# Mutating a nanobody against a ketosteroid isomerase-like enzyme

The target is a ketosteroid isomerase-like enzyme from Cyanophyceae.

Target sequence: MNPDEAAIRQVLNRWAEATREGRQDDVLAHHQDDLVIFDVLSPLRYTSAAQYRASWESWQPDARGAVLFALQDLAVEAGADVGYAFGLLQCGGTLPDGQMFSDMVRITFGLRKRDGRWKVAHQHVSRPIDRG

Starting nanobody, numbered sequentially along the chain: QVQLVESGGGLVQAGGSLRLSCGASGTISNIIRRGWYRQASGKQRELVASIDDDGIAFYADSVKGRFTISRDNAKNTVYLQMNSLKPEDTAVYYCKARVMFKWATVDYWGQGTQVTVSS

Backbone model:
């Protein structure tokens, strides 16, 4: 594994770990301030990390116990200063009444290397259309 | 938590019509899809119709053209207009709400309402 691919994998693993452990101040530590995010709910896009972080107050993960948040089947392509990665993300937790929930989404990242550091410049989360 | 209450079921003759209602209360801002399922005696629960936040509806082939799902966002209520009813439509009808928690979903169900279509 070349060093840039390894560095990208580490950035994304740290993001997933911070999310899983509820370390909110660390989740976006390796995201660019001026990134673009396409998420599964409104708005159509986020154009900064601050806008995206502010949106977390409207998401209601009223879950107790262990949080599931795991990258799976991660593919990484690294150029000299631009790269991309994509895979599946298992996510879930336990509701206050003890009901466990789990789901799988698709996630894609665009990354840039600046000053020797890889950061997320684009994040895209999608779900297949579900009729049920 | 989301609470769902169905109403509008009953006994109707074949060829008749019924309108089911499902009111939602609680943490309703995260509901991303609502739908109607039915379960006939001895059978598995099956999707009848659903509608997303953009108003895009889906229908099972067995009810397409006869049933219409709609919503009233001001009342947090979804409706199932059932026309040209057949004895095969006899079932308990359940309302479902799909709620998004971050990127995962959880389904909440109503208690169900009986629809009986007599020949």
């Amino acid at each position: 594994m070349n060093p840039d691919e390894a560095a990208i994998r580490q950035v994304l693993n740290r993001w997933a770990e911070a999310t899983r452990e509820g370390r909110q101040d660390d989740v976006l530590a390796h995201h660019q301030d001026d990134l673009v995010i396409f998420d599964v709910l409104s708005p159509l896009r986020y154009t900064s990390a601050a806008q995206y972080r502010a949106s977390w107050e409207s998401w209601q993960p009223d879950a107790r116990g262990a949080v599931l948040f795991a990258l799976q089947d991660l593919a990484v392509e690294a150029g000299a200063d631009v790269g991309y990665a994509f895979g599946l993300l298992q996510c879930g937790g336990t509701l206050p009444d003890g009901q466990m929930f789990s789901d799988m989404v698709r996630i894609t990242f665009g990354l840039r290397k600046r000053d020797g550091r890889w950061k997320v410049a684009h994040q895209h989360v999608s779900r297949p259309i579900d009729r049920g | 938590q989301v609470q769902l209450v169905e109403s509008g079921g009953g006994l109707v003759q074949a060829g008749g019509s019924l309108r089911l209602s499902c009111g939602a209360s609680g943490t309703i801002s995260n509901i991303i899809r609502r739908g109607w399922y039915r379960q006939a005696s001895g059978k598995q629960r099956e999707l009848v119709a659903s509608i997303d936040d953009d108003g895009i509806a889906f229908y099972a082939d067995s009810v397409k053209g006869r049933f219409t799902i709609s919503r009233d966002n001001a009342k947090n209520t979804v409706y199932l207009q059932m026309n040209s009813l057949k004895p095969e439509d006899t079932a308990v009808y359940y309302c479902k709400a799909r709620v998004m928690f971050k990127w995962a979903t959880v389904d909440y169900w109503g208690q169900g309402t009986q629809v009986t279509v007599s020949s």

All structures and binding outcomes here come from computation rather than measurement.

## Candidate 1: K102Y and A104K

The starting design is the first reference. In its CDR3 loop, Lys102 rests against target Trp59 and Ala104 against target Phe101. The double mutant comes out far behind in the prediction. It cannot be placed reliably on the target, so no contacts show which mutation is responsible.

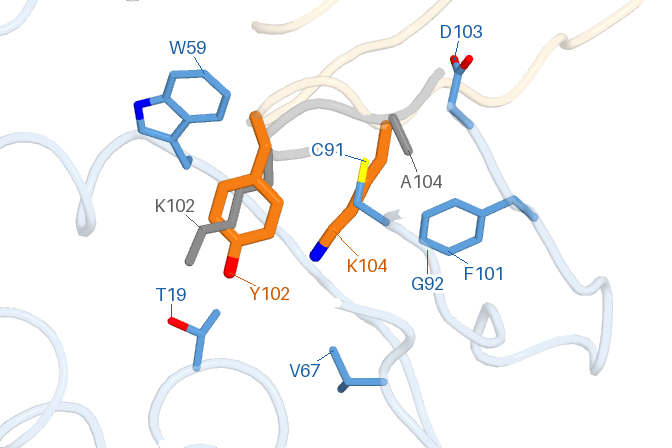
K102Y and A104K laid onto the starting pose, with old side chains gray, new ones orange, and target residues including Trp59 and Phe101 blue. Here and below, any dashes link polar atoms that lie close in one sampled model; some don't hold up in repeat predictions, and the text doesn't count them.

## Candidate 2: I32L and F101Y

Binder Ile32, in CDR1, grazes target Leu41, while binder Phe101, in CDR3, touches target Gln60, Pro61 and Leu95. Predicted binding is essentially unchanged, and neither mutation is kept. Leu32 makes no lasting contact, Tyr101 meets target Leu95 and Phe101, and binder Ala104 gains target Asp103. The gains and losses may cancel.

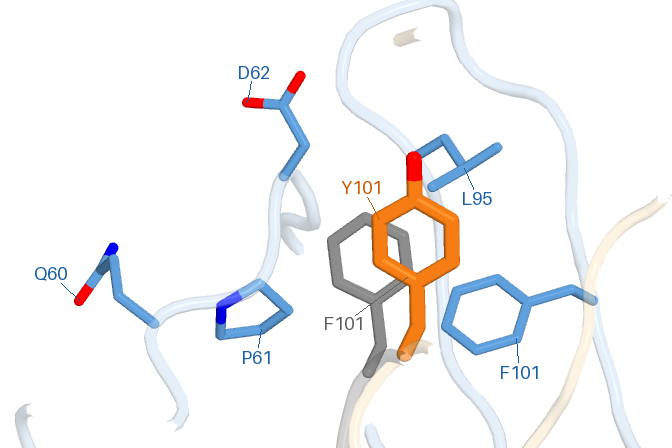
F101Y with target Gln60, Pro61, Leu95 and Phe101.

## Candidate 3: F58Y and T105I

CDR2 residue Phe58 lies against target Arg131, and CDR3 residue Thr105 hydrogen-bonds to target Asp103 through both backbone and side chain. This candidate is a poorer predicted binder and is dropped. Tyr58 leaves Arg131, while Ile105 keeps only the backbone bond and touches target Arg127. CDR3 also loses contact with target Gln60 and Trp59, so the bulkier isoleucine may displace the loop.

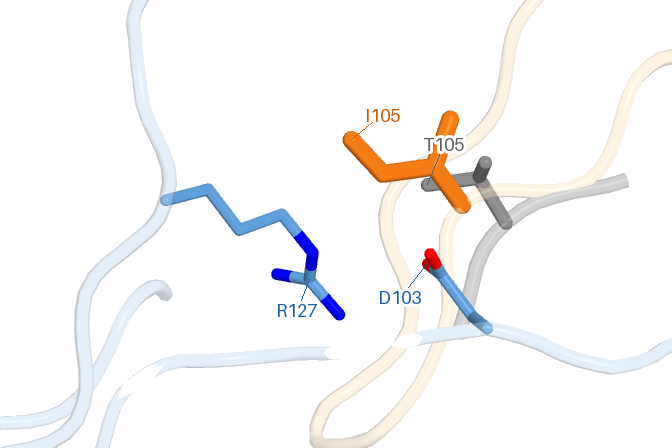
T105I with target Asp103 and Arg127.

## Candidate 4: K102Y

Binder Lys102, which touches target Trp59, now changes alone. The mutant comes out ahead in the prediction and becomes the reference. Tyr102 contacts both Trp59 and Pro61 of the target, although binder Phe101 loses target Gln60. Its ring probably fits these helix residues better than a flexible, positive lysine. The result also implicates A104K in candidate 1.

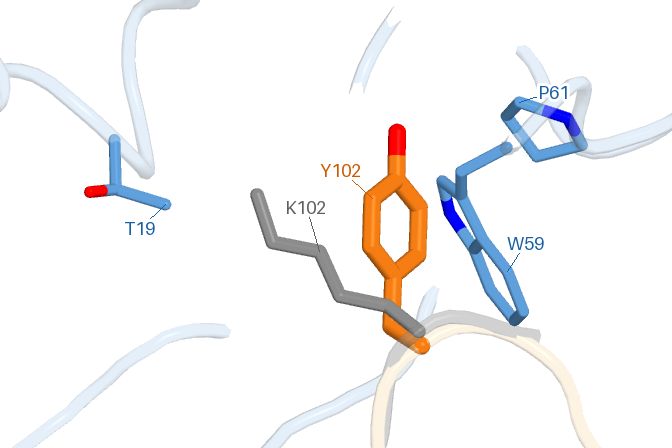
K102Y with target Thr19, Trp59 and Pro61.

## Candidate 5: F58Y

Binder Phe58, beside target Arg131, gains a hydroxyl. The prediction is about level with the reference, which stays. Tyr58 preserves the contact this time, suggesting that T105I is the costlier mutation in candidate 3, though the backgrounds differ.

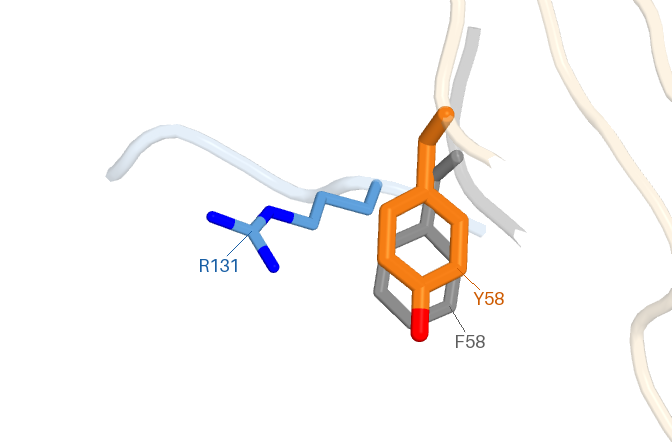
F58Y with target Arg131.

## Candidate 6: R33G and K96R

CDR1 residue Arg33 lies along target Arg131 and hydrogen-bonds to its backbone, while CDR3 residue Lys96 only brushes target Gly132. The pair gives a far poorer predicted binder and is discarded. Gly33 has no stable contact, Arg96 remains marginal, and framework Tyr37 gains a bond to Gly132's backbone. Losing Arg33's hold on the target's C-terminal tail is the likelier cause, but it is not isolated.

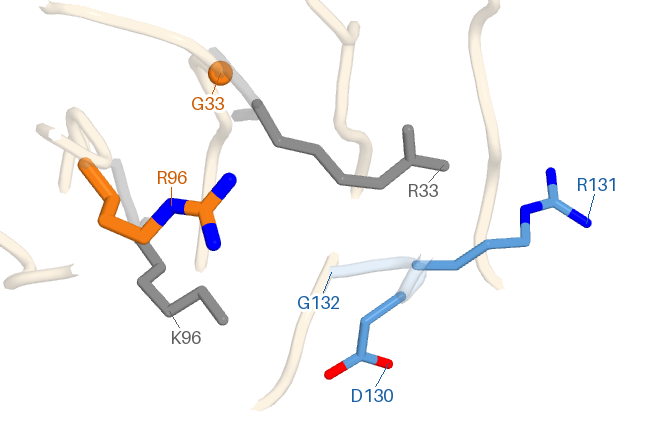
R33G and K96R with target Asp130, Arg131 and Gly132.

## Candidate 7: R98N, A104P and Y108F

In CDR3, Arg98 forms a salt bridge with target Asp130, Ala104 touches target Phe101 and Asp103, and Tyr108 skims target Leu95. The candidate falls behind in the prediction, so the reference stands. Pro104 adds target Cys91 and Phe108 settles against Leu95, but Asn98 loses the bridge. Binder Arg33 shifts along the tail, and contacts with target Val40 and Ile107 disappear. The missing charge or a proline-constrained loop could outweigh the added packing.

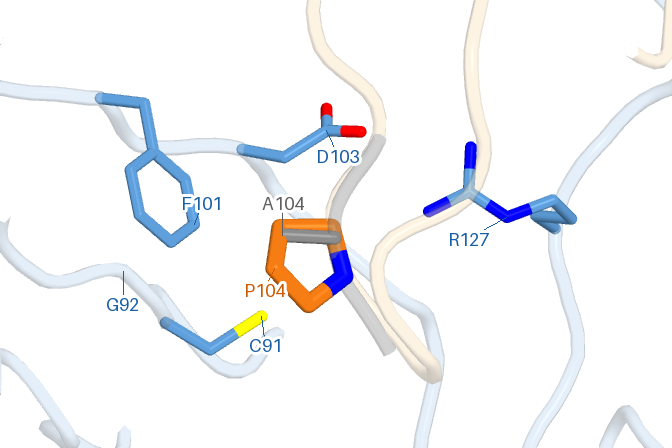
A104P with target Cys91, Phe101 and Asp103.

## Candidate 8: R33Y and A104V

These mutations replace binder Arg33, on target Arg131, and binder Ala104, against target Phe101 and Asp103. Predicted binding is much poorer, and both are dropped. The model finds no dependable arrangement for the complex. A weakened hold on the tail and crowding by branched Val104 are both possible.

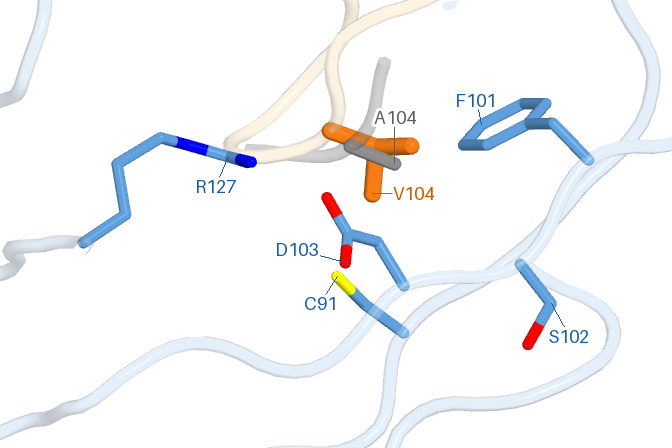
A104V with target Cys91, Phe101 and Asp103.

## Candidate 9: I32T, Y102N and A104P

Binder Ile32 just reaches target Leu41, Tyr102 covers target Trp59 and Pro61, and Ala104 meets target Phe101 and Asp103. The prediction puts this candidate behind the reference, which is retained. Thr32 makes no steady contact, Asn102 trades Pro61 for Leu41, and Pro104 trades Asp103 for target Cys91. Proline may distort the loop, though the lost tyrosine ring could also matter.

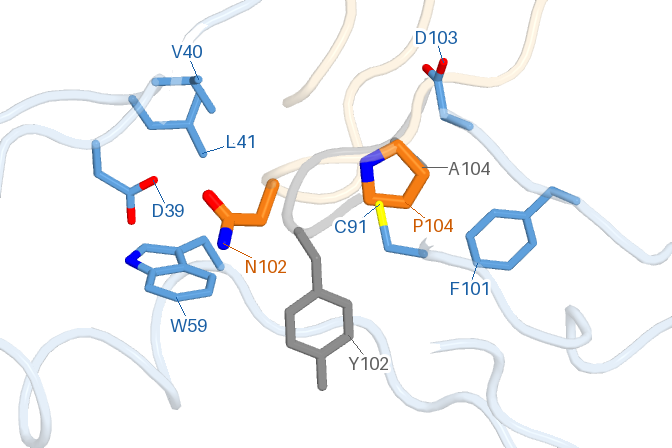
A104P and Y102N with target Leu41, Trp59, Cys91 and Phe101.

## Candidate 10: R98K

Lysine replaces the binder arginine paired with target Asp130. The result is neither a better nor a poorer predicted binder, and Arg98 stays. Lys98 forms the same salt bridge, suggesting that charge matters more here than exact shape.

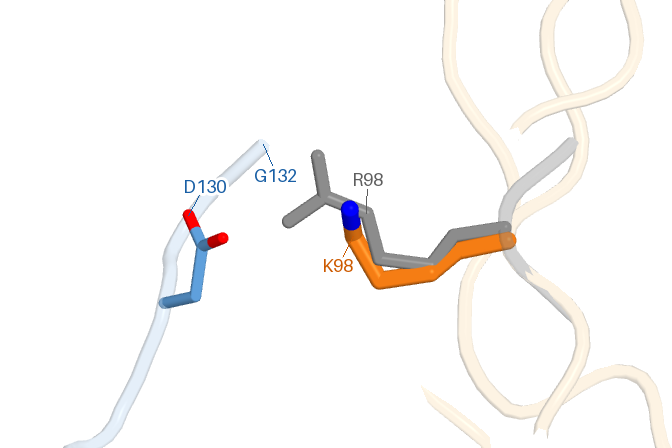
R98K with target Asp130 and Gly132.

## Candidate 11: R33H and F101L

In the reference, binder Arg33 holds target Arg131, and binder Phe101 touches target Trp59, Leu95 and Phe101. This pair comes out behind in the prediction and is not kept. His33 has no persistent contact, and binder Ser50 and Phe58 also release Arg131. Leu101 touches target Pro61 and Phe101. A loosened tail plausibly contributes, as might the altered hydrophobic packing.

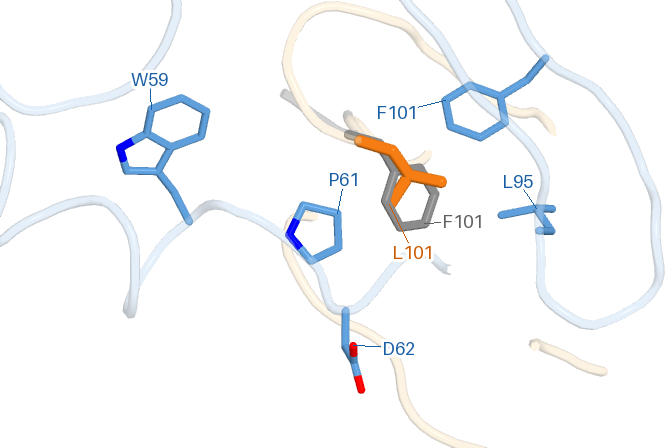
F101L with target Trp59, Pro61, Leu95 and Phe101.

## Candidate 12: R98Y and F101W

Binder Arg98 bridges to target Asp130, while binder Phe101 sits among target Trp59, Leu95 and Phe101. Mutating both yields a far poorer predicted binder, leaving the reference in place. Its position on the target is too uncertain to read contacts. Tyrosine cannot supply the salt bridge, and tryptophan may be too large.

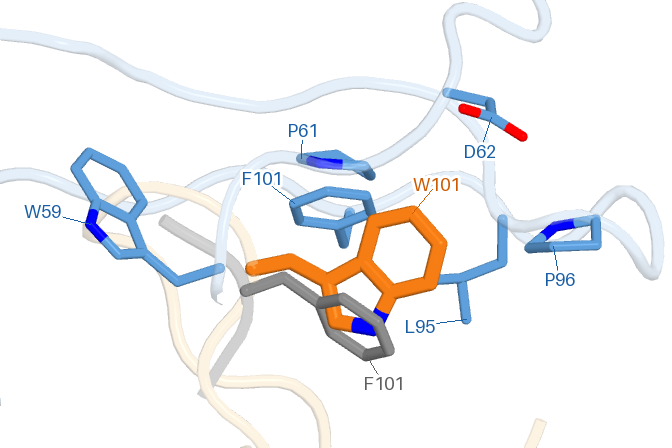
F101W with target Trp59, Pro61, Leu95 and Phe101.

## Candidate 13: Y102L and Y108L

Binder Tyr102 lies on target Trp59 and Pro61, and binder Tyr108 lightly touches target Leu95. The candidate roughly ties the reference in the prediction and is set aside. Leu102 turns to target Thr19 and Phe69, Leu108 meets Leu95, and binder Asn30 gains target Leu41. This packing may offset the hydrogen bonds to target Arg131 that binder Arg33 and Ser50 lose.

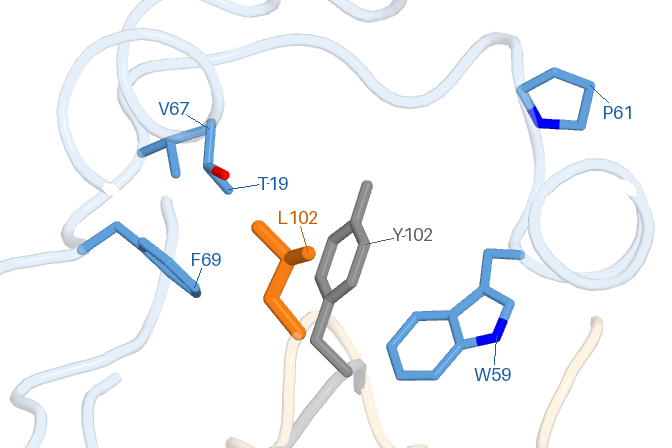
Y102L with target Thr19, Trp59, Pro61 and Phe69.

## Candidate 14: V99K and T105A

CDR3 residue Val99 has no regular target partner, while binder Thr105 makes backbone and side-chain hydrogen bonds to target Asp103. The double mutant is a better predicted binder and becomes the reference. Lys99 forms a salt bridge with target Asp62, which also gains a hydrogen bond from binder Thr27. Ala105 keeps the backbone bond, so the threonine hydroxyl appears dispensable. The new charge pair probably helps, despite binder Arg98 now lying near positive target Arg127, but neither mutation is tested alone.

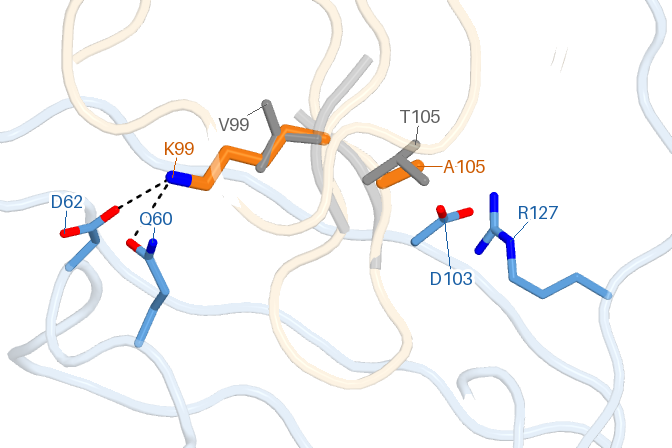
T105A and V99K with target Asp62, Asp103 and Arg127.

## Candidate 15: S29R, Y102D and W103K

CDR1 residue Ser29 makes no stable contact, and binder Tyr102 touches target Trp59. Binder Trp103 fills a pocket lined by target Trp15, Val40, Phe69, Leu89, Val105, Ile107 and Val125, where it hydrogen-bonds to target Asp39. The triple mutant comes out ahead in the prediction and is carried forward.

Arg29 forms a salt bridge with target Asp62 and bonds to the backbone of target Ser58. Lys103 pairs with Asp39 and hydrogen-bonds to target Tyr52, retaining contact with Val40, Leu89, Val105 and Val125. Lysine may suit this pocket because its hydrocarbon stem can follow the greasy wall while its charged tip reaches the acid. Asp102 still touches Trp59 but sits near the like charge of Asp39, so it may be merely tolerated. The individual contributions remain unresolved.

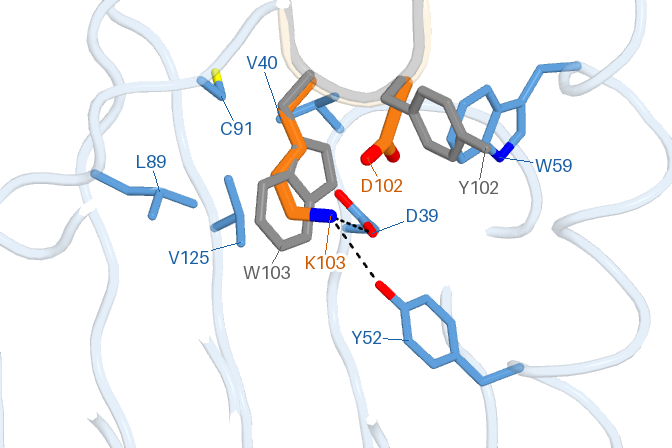
W103K and Y102D with target Asp39, Tyr52, Trp59 and Leu89.

## The design with S29R, V99K, K102D, W103K and T105A

Candidate 15 is the best overall, a far better predicted binder than the start, with a confidently modelled interface.

Final sequence: QVQLVESGGGLVQAGGSLRLSCGASGTIRNIIRRGWYRQASGKQRELVASIDDDGIAFYADSVKGRFTISRDNAKNTVYLQMNSLKPEDTAVYYCKARKMFDKAAVDYWGQGTQVTVSS

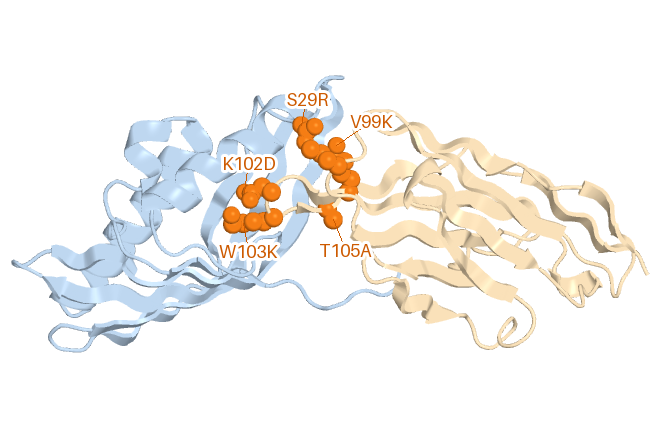
The final complex, with the target pale blue, the binder pale orange, and side chains that differ from the start as orange spheres.

The predictions favor positive binder side chains facing the target's aspartates: Lys103 at Asp39, Lys99 and Arg29 at Asp62, and arginine or lysine at position 98 for Asp130. Backbone hydrogen bonds join binder positions 103 and 105 to target Arg127 and Asp103, respectively.

Around these, they favor hydrophobic packing, with binder Met100 on target Leu41, and phenylalanine or tyrosine at binder position 101 on target Leu95 and Phe101. Binder position 102 accepts varied chemistry. The target's tail is held by binder Arg33, supported by Tyr37, Leu47, Ser50 and an aromatic residue at 58.

The binder changes to avoid are replacing Arg33, removing the positive charge at 98, enlarging Ala104, and adding bulk at 105. Each accompanies poorer predicted binding, though always alongside other mutations.